Engineer: The target is UPF0134 protein MPN_145 from Mycoplasma pneumoniae.

Target sequence: MSYSPSLKEIIAILQKYTSKNYQSNCKTRPDGKLELSLNGVFEEIVKTPGKTRYVTHKQLDQKLKDFKQDLMVELHDTFATKTDLKESEARINQKLEALIQIVMVQGEQIKVHGEQINKLTQAVEKQGEKIEAQGQQIQKVNETLNFVVESLGSIHKRLDSMEGRLDSMENRLDKLESK

Starting binder: DDDDEEVEAIMMVVTEYVQLVVVMVLNGDYSEERLEKVRKLRRFLRKHLTPDQLKEVGEIIRMVLRFPPFR

Predicted structure:
Amino acid sequence: MSYSPSLKEIIAILQKYTSKNYQSNCKTRPDGKLELSLNGVFEEIVKTPGKTRYVTHKQLDQKLKDFKQDLMVELHDTFATKTDLKESEARINQKLEALIQIVMVQGEQIKVHGEQINKLTQAVEKQGEKIEAQGQQIQKVNETLNFVVESLGSIHKRLDSMEGRLDSMENRLDKLESK
Amino acid sequence: DDDDEEVEAIMMVVTEYVQLVVVMVLNGDYSEERLEKVRKLRRFLRKHLTPDQLKEVGEIIRMVLRFPPFR
Repeated sequence: MSYSPSLKEIIAILQKYTSKNYQSNCKTRPDGKLELSLNGVFEEIVKTPGKTRYVTHKQLDQKLKDFKQDLMVELHDTFATKTDLKESEARINQKLEALIQIVMVQGEQIKVHGEQINKLTQAVEKQGEKIEAQGQQIQKVNETLNFVVESLGSIHKRLDSMEGRLDSMENRLDKLESK
Repeated sequence: DDDDEEVEAIMMVVTEYVQLVVVMVLNGDYSEERLEKVRKLRRFLRKHLTPDQLKEVGEIIRMVLRFPPFR
């Protein structure tokens, strides 16, 4: 509760540097904290082709210096600097260090996941090669099976013919013996 | 003039990044949504800013957070 006016004032100052078409909305949460919308200027900028080409660092250096200077003046005008800022600075540095560590740890996790994805991609490629080789072996087996089936068919016809010839010989023998 | 538009777009992203980090630190709100947005904004800024310029953005964030009193 006691920190809400200062946060609103800081956000109001920062909003002066945001395009009026993309100003963020602040909402009061049920716990009394302010919430800044996640939908902002960035999403519009990345959707516009050609707006984010590389620019010279000299132009950006001047803009960053101007931003910092203008912001410093407004913060001093709004919040009158006190000589005993050490405790506040220590708490801010601790919180900022915690955020930095979270972002850095997650960045390292993304790098590790990228390495794991690369290893998985290689394994999938090797498995694809094995599947292709197995497919070729299956094709060869199928060709052999077709030959075996044809050979069995041929053998079957020969056996049928031999059976017919044996039946004929048996009939001829029967006639000779009765006689 | 084309350079001016590109510089302005980059500076608008700088401002959004500063706003988001300041709000997250002051609220103590490190939800995955907000962390993912910070990563996206930082990735964009790393592409368009030199390391020294990105460090300057960090100094701007620290400057804003030094101003009093929010505890």

Analyst: All structures and binding effects here are computed, not measured.

Engineer: The first step puts asparagine in place of the binder's Arg71. What happens?

Analyst: Arg71 lies against target Tyr3 and Arg91, close to the latter's positive charge. Computed binding stays about level, so the start remains the running best. Asn71 only grazes target Ser2, Arg91 and Lys95; lost packing may offset the relief from repulsion.

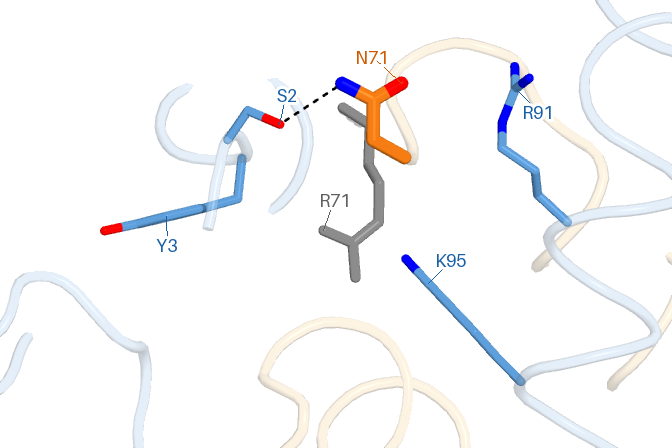
Asparagine (orange) in place of Arg71 (gray), with target Ser2, Tyr3, Arg91 and Lys95 in blue. The close-ups each come from a single predicted structure, whose polar contacts are dashed; the description keeps to bonds found in a majority of the models.

Engineer: What about isoleucine in place of Glu56, in the binder's third helix?

Analyst: Glu56 forms a salt bridge with target Lys68. The modelled interaction hardly changes, and glutamate stays. Isoleucine rests on target Leu64, apparently an even trade of charge pairing for hydrophobic contact.

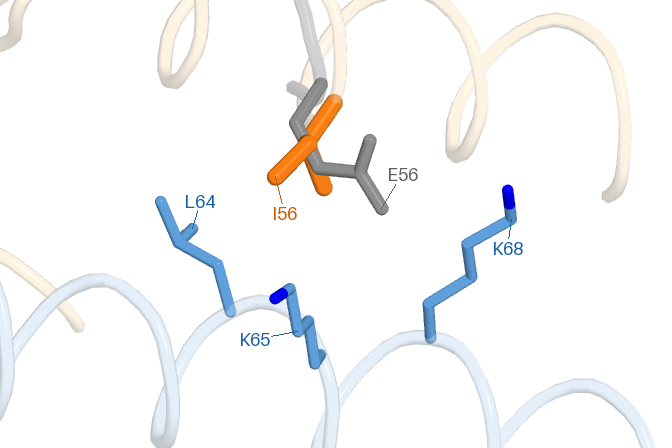
Isoleucine in place of Glu56, with target Leu64, Lys65 and Lys68.

Engineer: And methionine in place of Glu56, giving up that same bridge?

Analyst: Again computed binding holds steady, and the running best stands. Methionine reaches target Leu64 and Lys65, which suggests packing can substitute for the bridge.

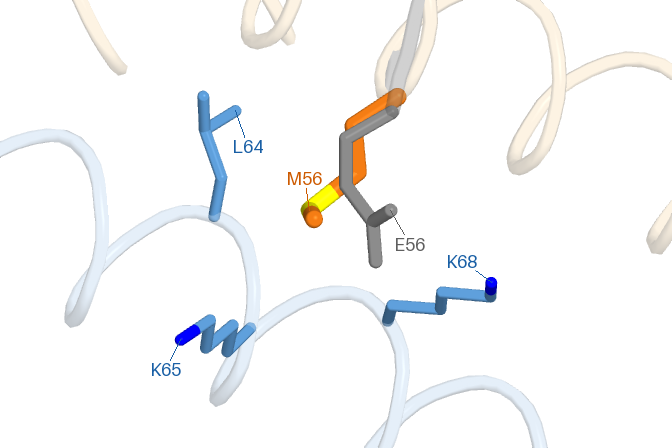
Methionine in place of Glu56, with target Leu64, Lys65 and Lys68.

Engineer: Next the binder gets lysine in place of Arg34, valine in place of Gln53 and histidine in place of Phe67.

Analyst: Arg34 hydrogen-bonds to target Leu36's backbone, Gln53 to target His57 and Asp61, and Phe67 nestles among target Met72, Leu75, His76 and Phe79. Computed binding falls sharply. No reliable placement emerges, so lost hydrogen bonds and hydrophobic packing are only possible causes.

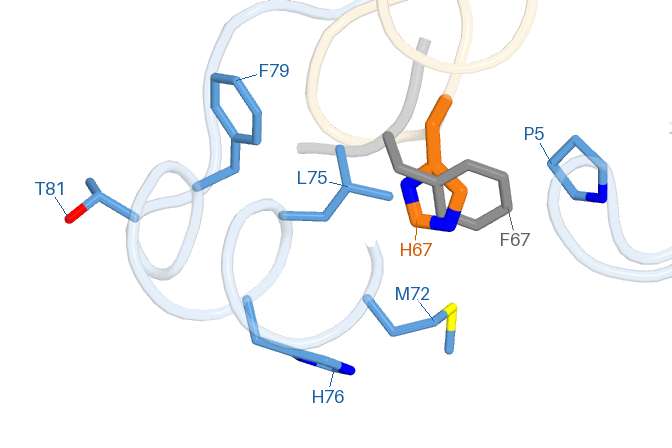
Histidine in place of Phe67, with target Met72, Leu75, His76 and Phe79.

Engineer: How does the binder fare with glutamate in place of Asn27, histidine in place of Thr50 and serine in place of Val64?

Analyst: Asn27 meets target Lys33 and bonds to the neighbouring Leu34 backbone; Thr50 touches target His57, and Val64 target Leu71. The modelled interaction is about as strong, and nothing is kept. The binder shifts, and Glu27's new salt bridge with target Lys33 may compensate for the faint contacts of His50 and Ser64.

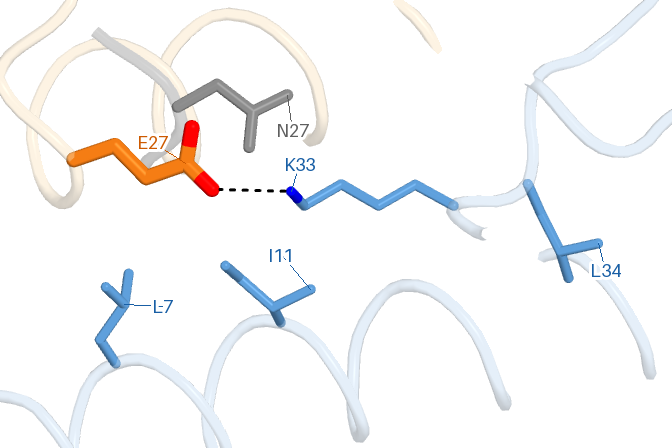
Glutamate in place of Asn27, with target Leu7, Ile11, Lys33 and Leu34.

Engineer: Now it takes methionine in place of Glu6, aspartate in place of Gln19 and isoleucine in place of Glu33.

Analyst: Glu6 sits against target Arg53 and Val55, Gln19 against target Leu14, and Glu33 against target Leu38. Computed binding goes down, with no trustworthy bound arrangement. A charge beside hydrophobic Leu14 could be costly, but that is conjecture.

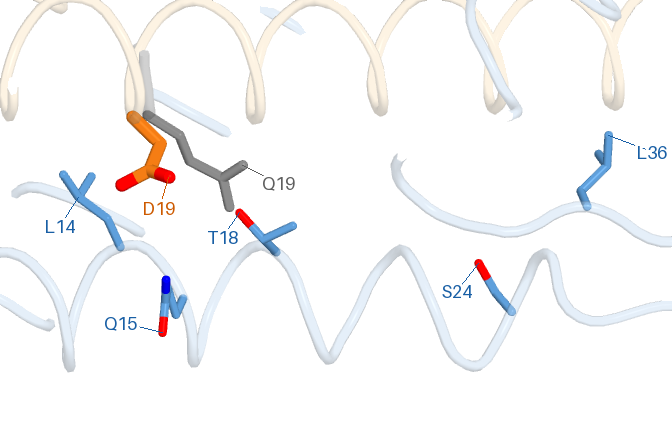
Aspartate in place of Gln19, with target Leu14, Gln15, Thr18 and Ser24.

Engineer: What of methionine in place of the binder's Val23, tyrosine in place of Lys40 and phenylalanine in place of Val57?

Analyst: Val23 contacts target Ile11 and Leu36, Lys40 lies along target Phe42, and Val57 skims target Leu64. The modelled interaction weakens. Larger side chains might crowd the interface, though the placement is too uncertain to tell.

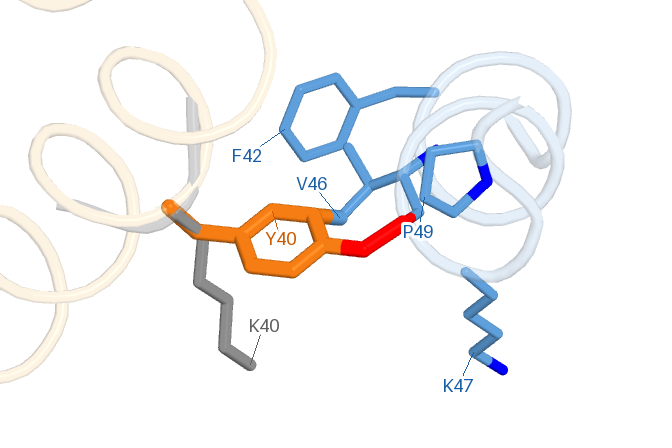
Tyrosine in place of Lys40, with target Phe42, Val46, Lys47 and Pro49.

Engineer: Still on the starting binder, we have asparagine in place of Glu16, arginine in place of His48 and methionine in place of Leu49.

Analyst: Glu16, in the first helix, bonds to the backbone of target Val41 and Phe42 but sits near the target's negative Glu43. His48 touches target Thr52, and Leu49 target Leu60. Computed binding goes up, making this the running best. Asn16 meets target Leu38 and Val41, Arg48 bonds to target Pro49's backbone, and Met49 spans target Leu60 and Leu64. Less repulsion and broader packing may both help, but the credit cannot be divided.

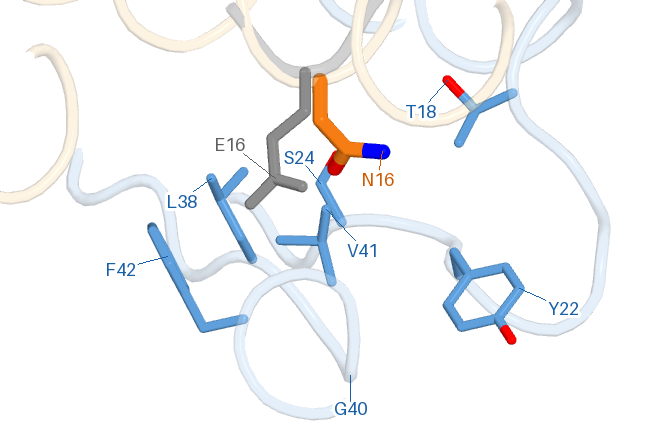
Asparagine in place of Glu16, with target Leu38, Gly40, Val41 and Phe42.

Engineer: That binder then gets leucine in place of Val21, isoleucine in place of Tyr30 and tyrosine in place of Arg48.

Analyst: Val21 brushes target Leu99, Tyr30 covers target Leu99 and Ile102, and Arg48 has its backbone bond. The modelled interaction gets much weaker. Leu21 and Ile30 both contact Leu99, but Ile30 misses Ile102, and Tyr48 loses the bond and scarcely reaches target Leu60. Either loss could contribute.

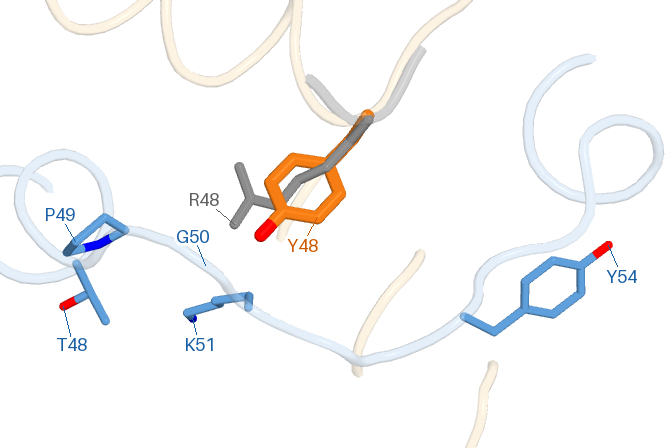
Tyrosine in place of Arg48, with target Thr48, Pro49, Gly50 and Lys51.

Engineer: Suppose the binder has isoleucine in place of Asn16, tryptophan in place of Val23 and phenylalanine in place of Val57?

Analyst: Asn16 rests on target Leu38 and Val41, Val23 on target Ile11 and Leu36, and Val57 lightly on target Leu64. Computed binding drops. Trp23 finds target Leu7, Thr28, Lys33 and Leu34, but Ile16 makes only glancing contacts and Phe57 nothing lasting. Binder Gln19 also loses a hydrogen bond to target Ser24, so the first helix may sit less well.

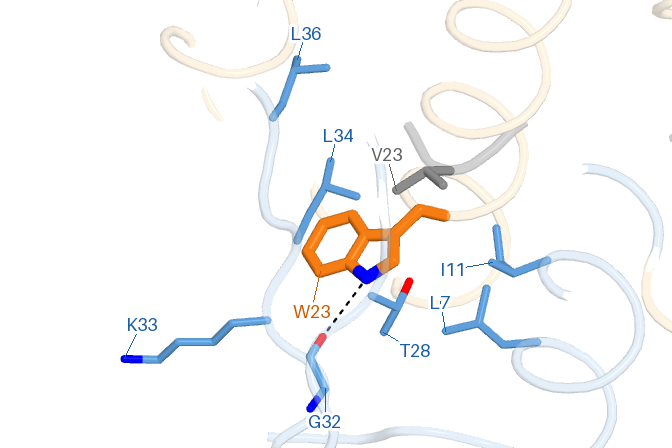
Tryptophan in place of Val23, with target Leu7, Ile11, Lys33 and Leu36.

Engineer: How about alanine in place of the binder's Val7, phenylalanine in place of Gln19 and methionine in place of Lys40?

Analyst: Val7 touches target Val55 and Lys63, Gln19 hydrogen-bonds to target Thr18 and Ser24, and Lys40 leans on target Phe42. The result is a weaker modelled interaction. Ala7 keeps only Lys63, and Met40 keeps Phe42. Phe19 contacts target Leu14, Gln15, Cys26 and Leu36, which may not repay the hydrogen bonds its ring cannot make.

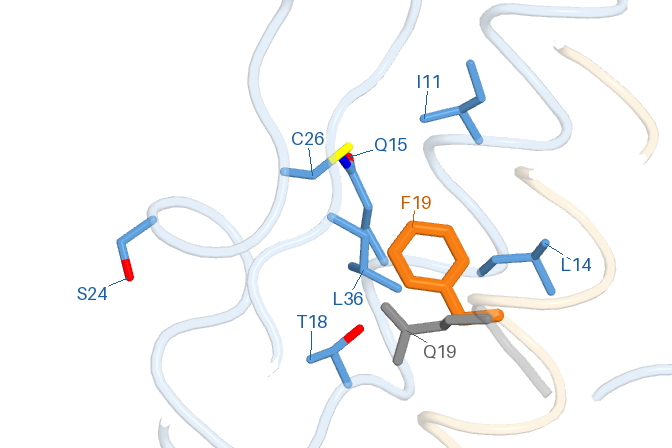
Phenylalanine in place of Gln19, with target Leu14, Thr18, Ser24 and Leu36.

Engineer: The next step gives the binder arginine in place of Ala9, leucine in place of Lys40 and tyrosine in place of Phe67.

Analyst: Ala9 has no consistent partner, Lys40 meets target Phe42, and Phe67 meets target Met72, Leu75, His76 and Phe79. Computed binding rises, and all three changes join the running best. Arg9 pairs with target Glu44 and touches target Thr48, Leu40 retains Phe42, and Tyr67 retains Leu75 and His76. Arginine's reach is a plausible contributor, though it is not isolated.

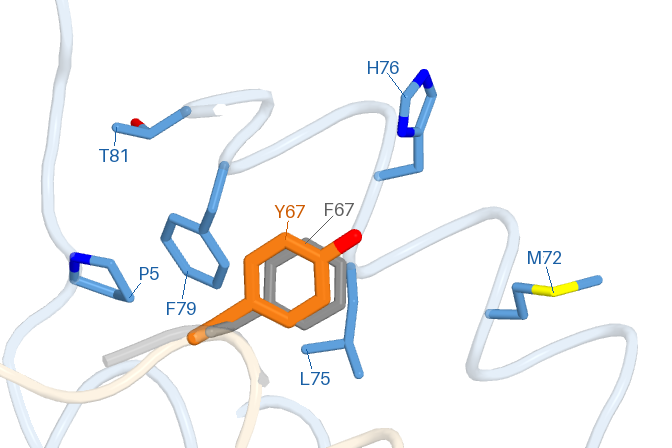
Tyrosine in place of Phe67, with target Met72, Leu75, His76 and Phe79.

Engineer: What does glutamine in place of Leu41 do by itself?

Analyst: This leucine, in the binder's second helix, presses against target Val41 and Phe42. Computed binding goes down. Glutamine only brushes those residues, probably because a polar amide suits this hydrophobic patch poorly.

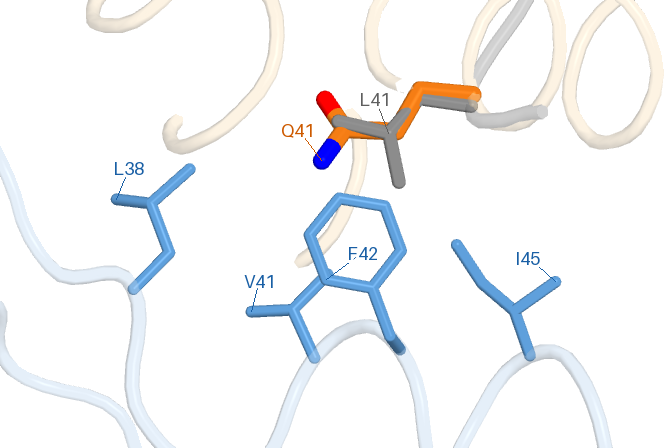
Glutamine in place of Leu41, with target Leu38, Val41, Phe42 and Ile45.

Engineer: And alanine in place of the binder's Arg39, isoleucine in place of Phe44 and tyrosine in place of Glu56?

Analyst: Arg39 hydrogen-bonds to target Gln106, Phe44 covers target Ile45 and Thr48, and Glu56 pairs with target Lys68. The modelled interaction weakens greatly. Ala39 loses contact, Ile44 keeps only Ile45, and Tyr56 lies across target Leu64, Lys65 and Lys68. Since the bridge was replaceable earlier, the other losses or tyrosine's bulk seem likelier causes.

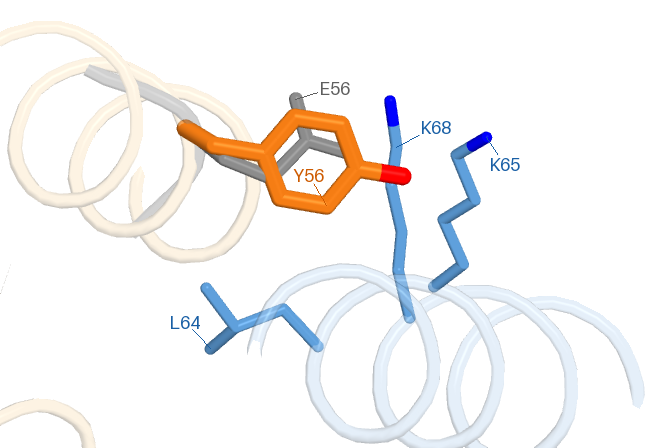
Tyrosine in place of Glu56, with the old binder laid onto the new pose and target Leu64, Lys65 and Lys68.

Engineer: Now the binder takes phenylalanine in place of Leu41, arginine in place of Met49 and threonine in place of Ile60.

Analyst: Leu41 contacts target Val41 and Phe42, Met49 target Leu60 and Leu64, and Ile60 target Phe67 and Lys68. Computed binding declines. Phe41 trades Val41 for target Leu38 and Ile45, Arg49 keeps only Leu60, and Thr60 keeps both partners. More polar side chains on hydrophobic surfaces may be the cost.

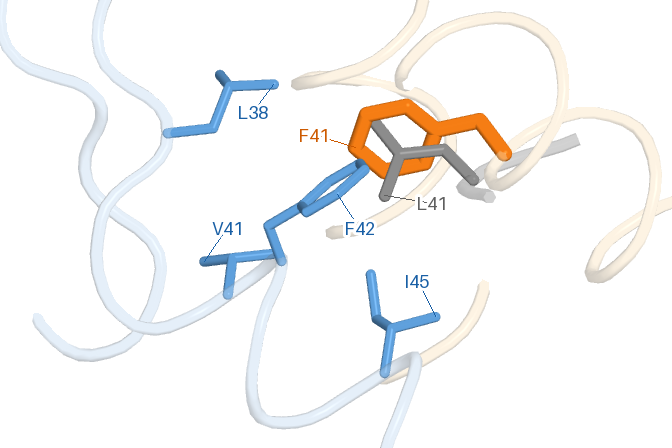
Phenylalanine in place of Leu41, with target Leu38, Val41, Phe42 and Ile45.

Engineer: What happens with just asparagine in place of Met12, in the binder's first helix?

Analyst: Met12 lies against target Tyr22, Val41 and Glu44. The modelled interaction gets stronger, giving a new running best. Asn12 keeps Tyr22 and hydrogen-bonds to both the backbone and side chain of target Ser19, while binder Val13 settles onto target Val41 and Ile45. These gains probably outweigh the loss of binder Arg9's salt bridge, which gives way to a hydrogen bond with target Thr48.

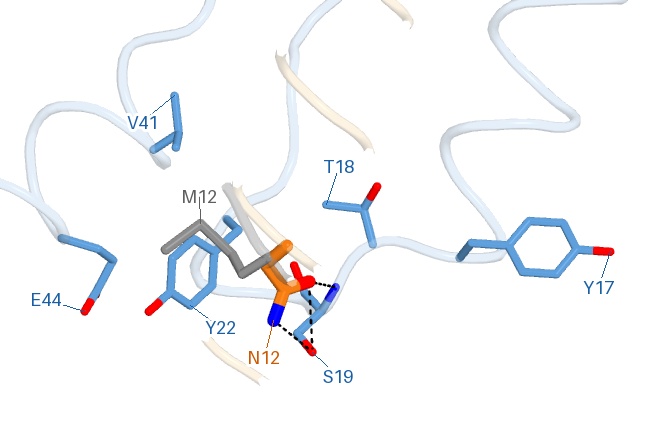
Asparagine in place of Met12, with target Ser19, Tyr22, Val41 and Glu44.

Engineer: And lysine in place of the binder's Gln19, phenylalanine in place of Lys37 and lysine in place of Arg66?

Analyst: Gln19 bonds to target Thr18 and Ser24, Lys37 touches target Phe42, and Arg66 pairs with target Glu89. Computed binding goes down steeply. Lys19 keeps the Ser24 bond but loses Thr18, Phe37 adds target Leu38, and Lys66 preserves the salt bridge. The contacts do not readily explain so large a fall.

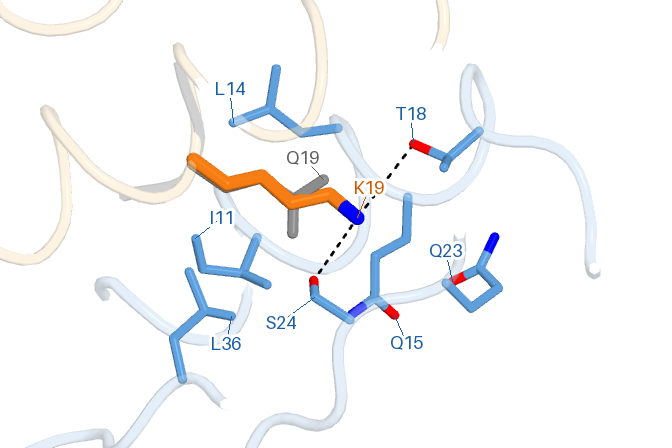
Lysine in place of Gln19, with target Ile11, Leu14, Thr18 and Ser24.

Engineer: Which design is best overall?

Analyst: The one carrying Arg9, Asn12, Asn16, Leu40, Arg48, Met49 and Tyr67. Its computed binding is far above the start's, and its interface is confidently predicted.

Final binder: DDDDEEVERIMNVVTNYVQLVVVMVLNGDYSEERLEKVRLLRRFLRKRMTPDQLKEVGEIIRMVLRYPPFR

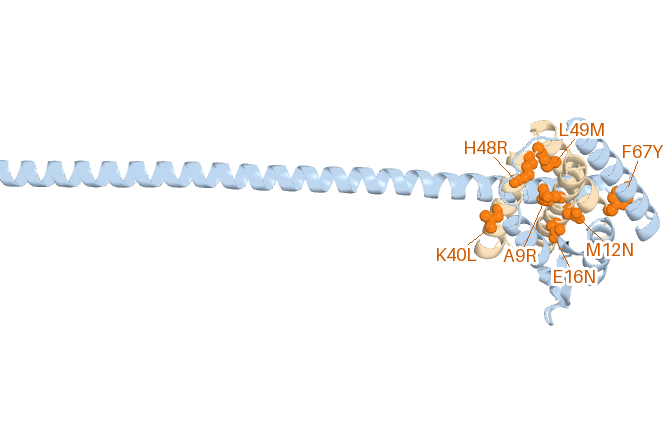
The final complex, with the target pale blue, the binder pale orange and side chains that differ from the start as orange spheres.

Engineer: So what does this target want from a binder?

Analyst: The predictions favor hydrophobic side chains against its hydrophobic helical faces. Binder Val13, Leu40, Leu41 and Phe44 cover target Val41, Phe42 and Ile45, while binder Met11, Met49, Ile60 and Met63 follow target Leu60, Leu64, Phe67 and Leu71. Binder position 67 holds phenylalanine or tyrosine against target Leu75 and His76.

Around target Thr18, Ser19, Tyr22 and Ser24, they favor neutral hydrogen-bonding amides at binder positions 12, 16 and 19. Binder arginines at 9, 39 and 48 reach further polar partners, whereas positions 56 and 71 tolerate some variety. Single changes support Asn12 and Leu41 directly; the other preferences rest on contacts and grouped changes.

The predictions argue against a polar residue at binder position 41 and, more tentatively, against replacing its Gln19, enlarging its Val23 and Val57 together, or placing an acid near target Glu43.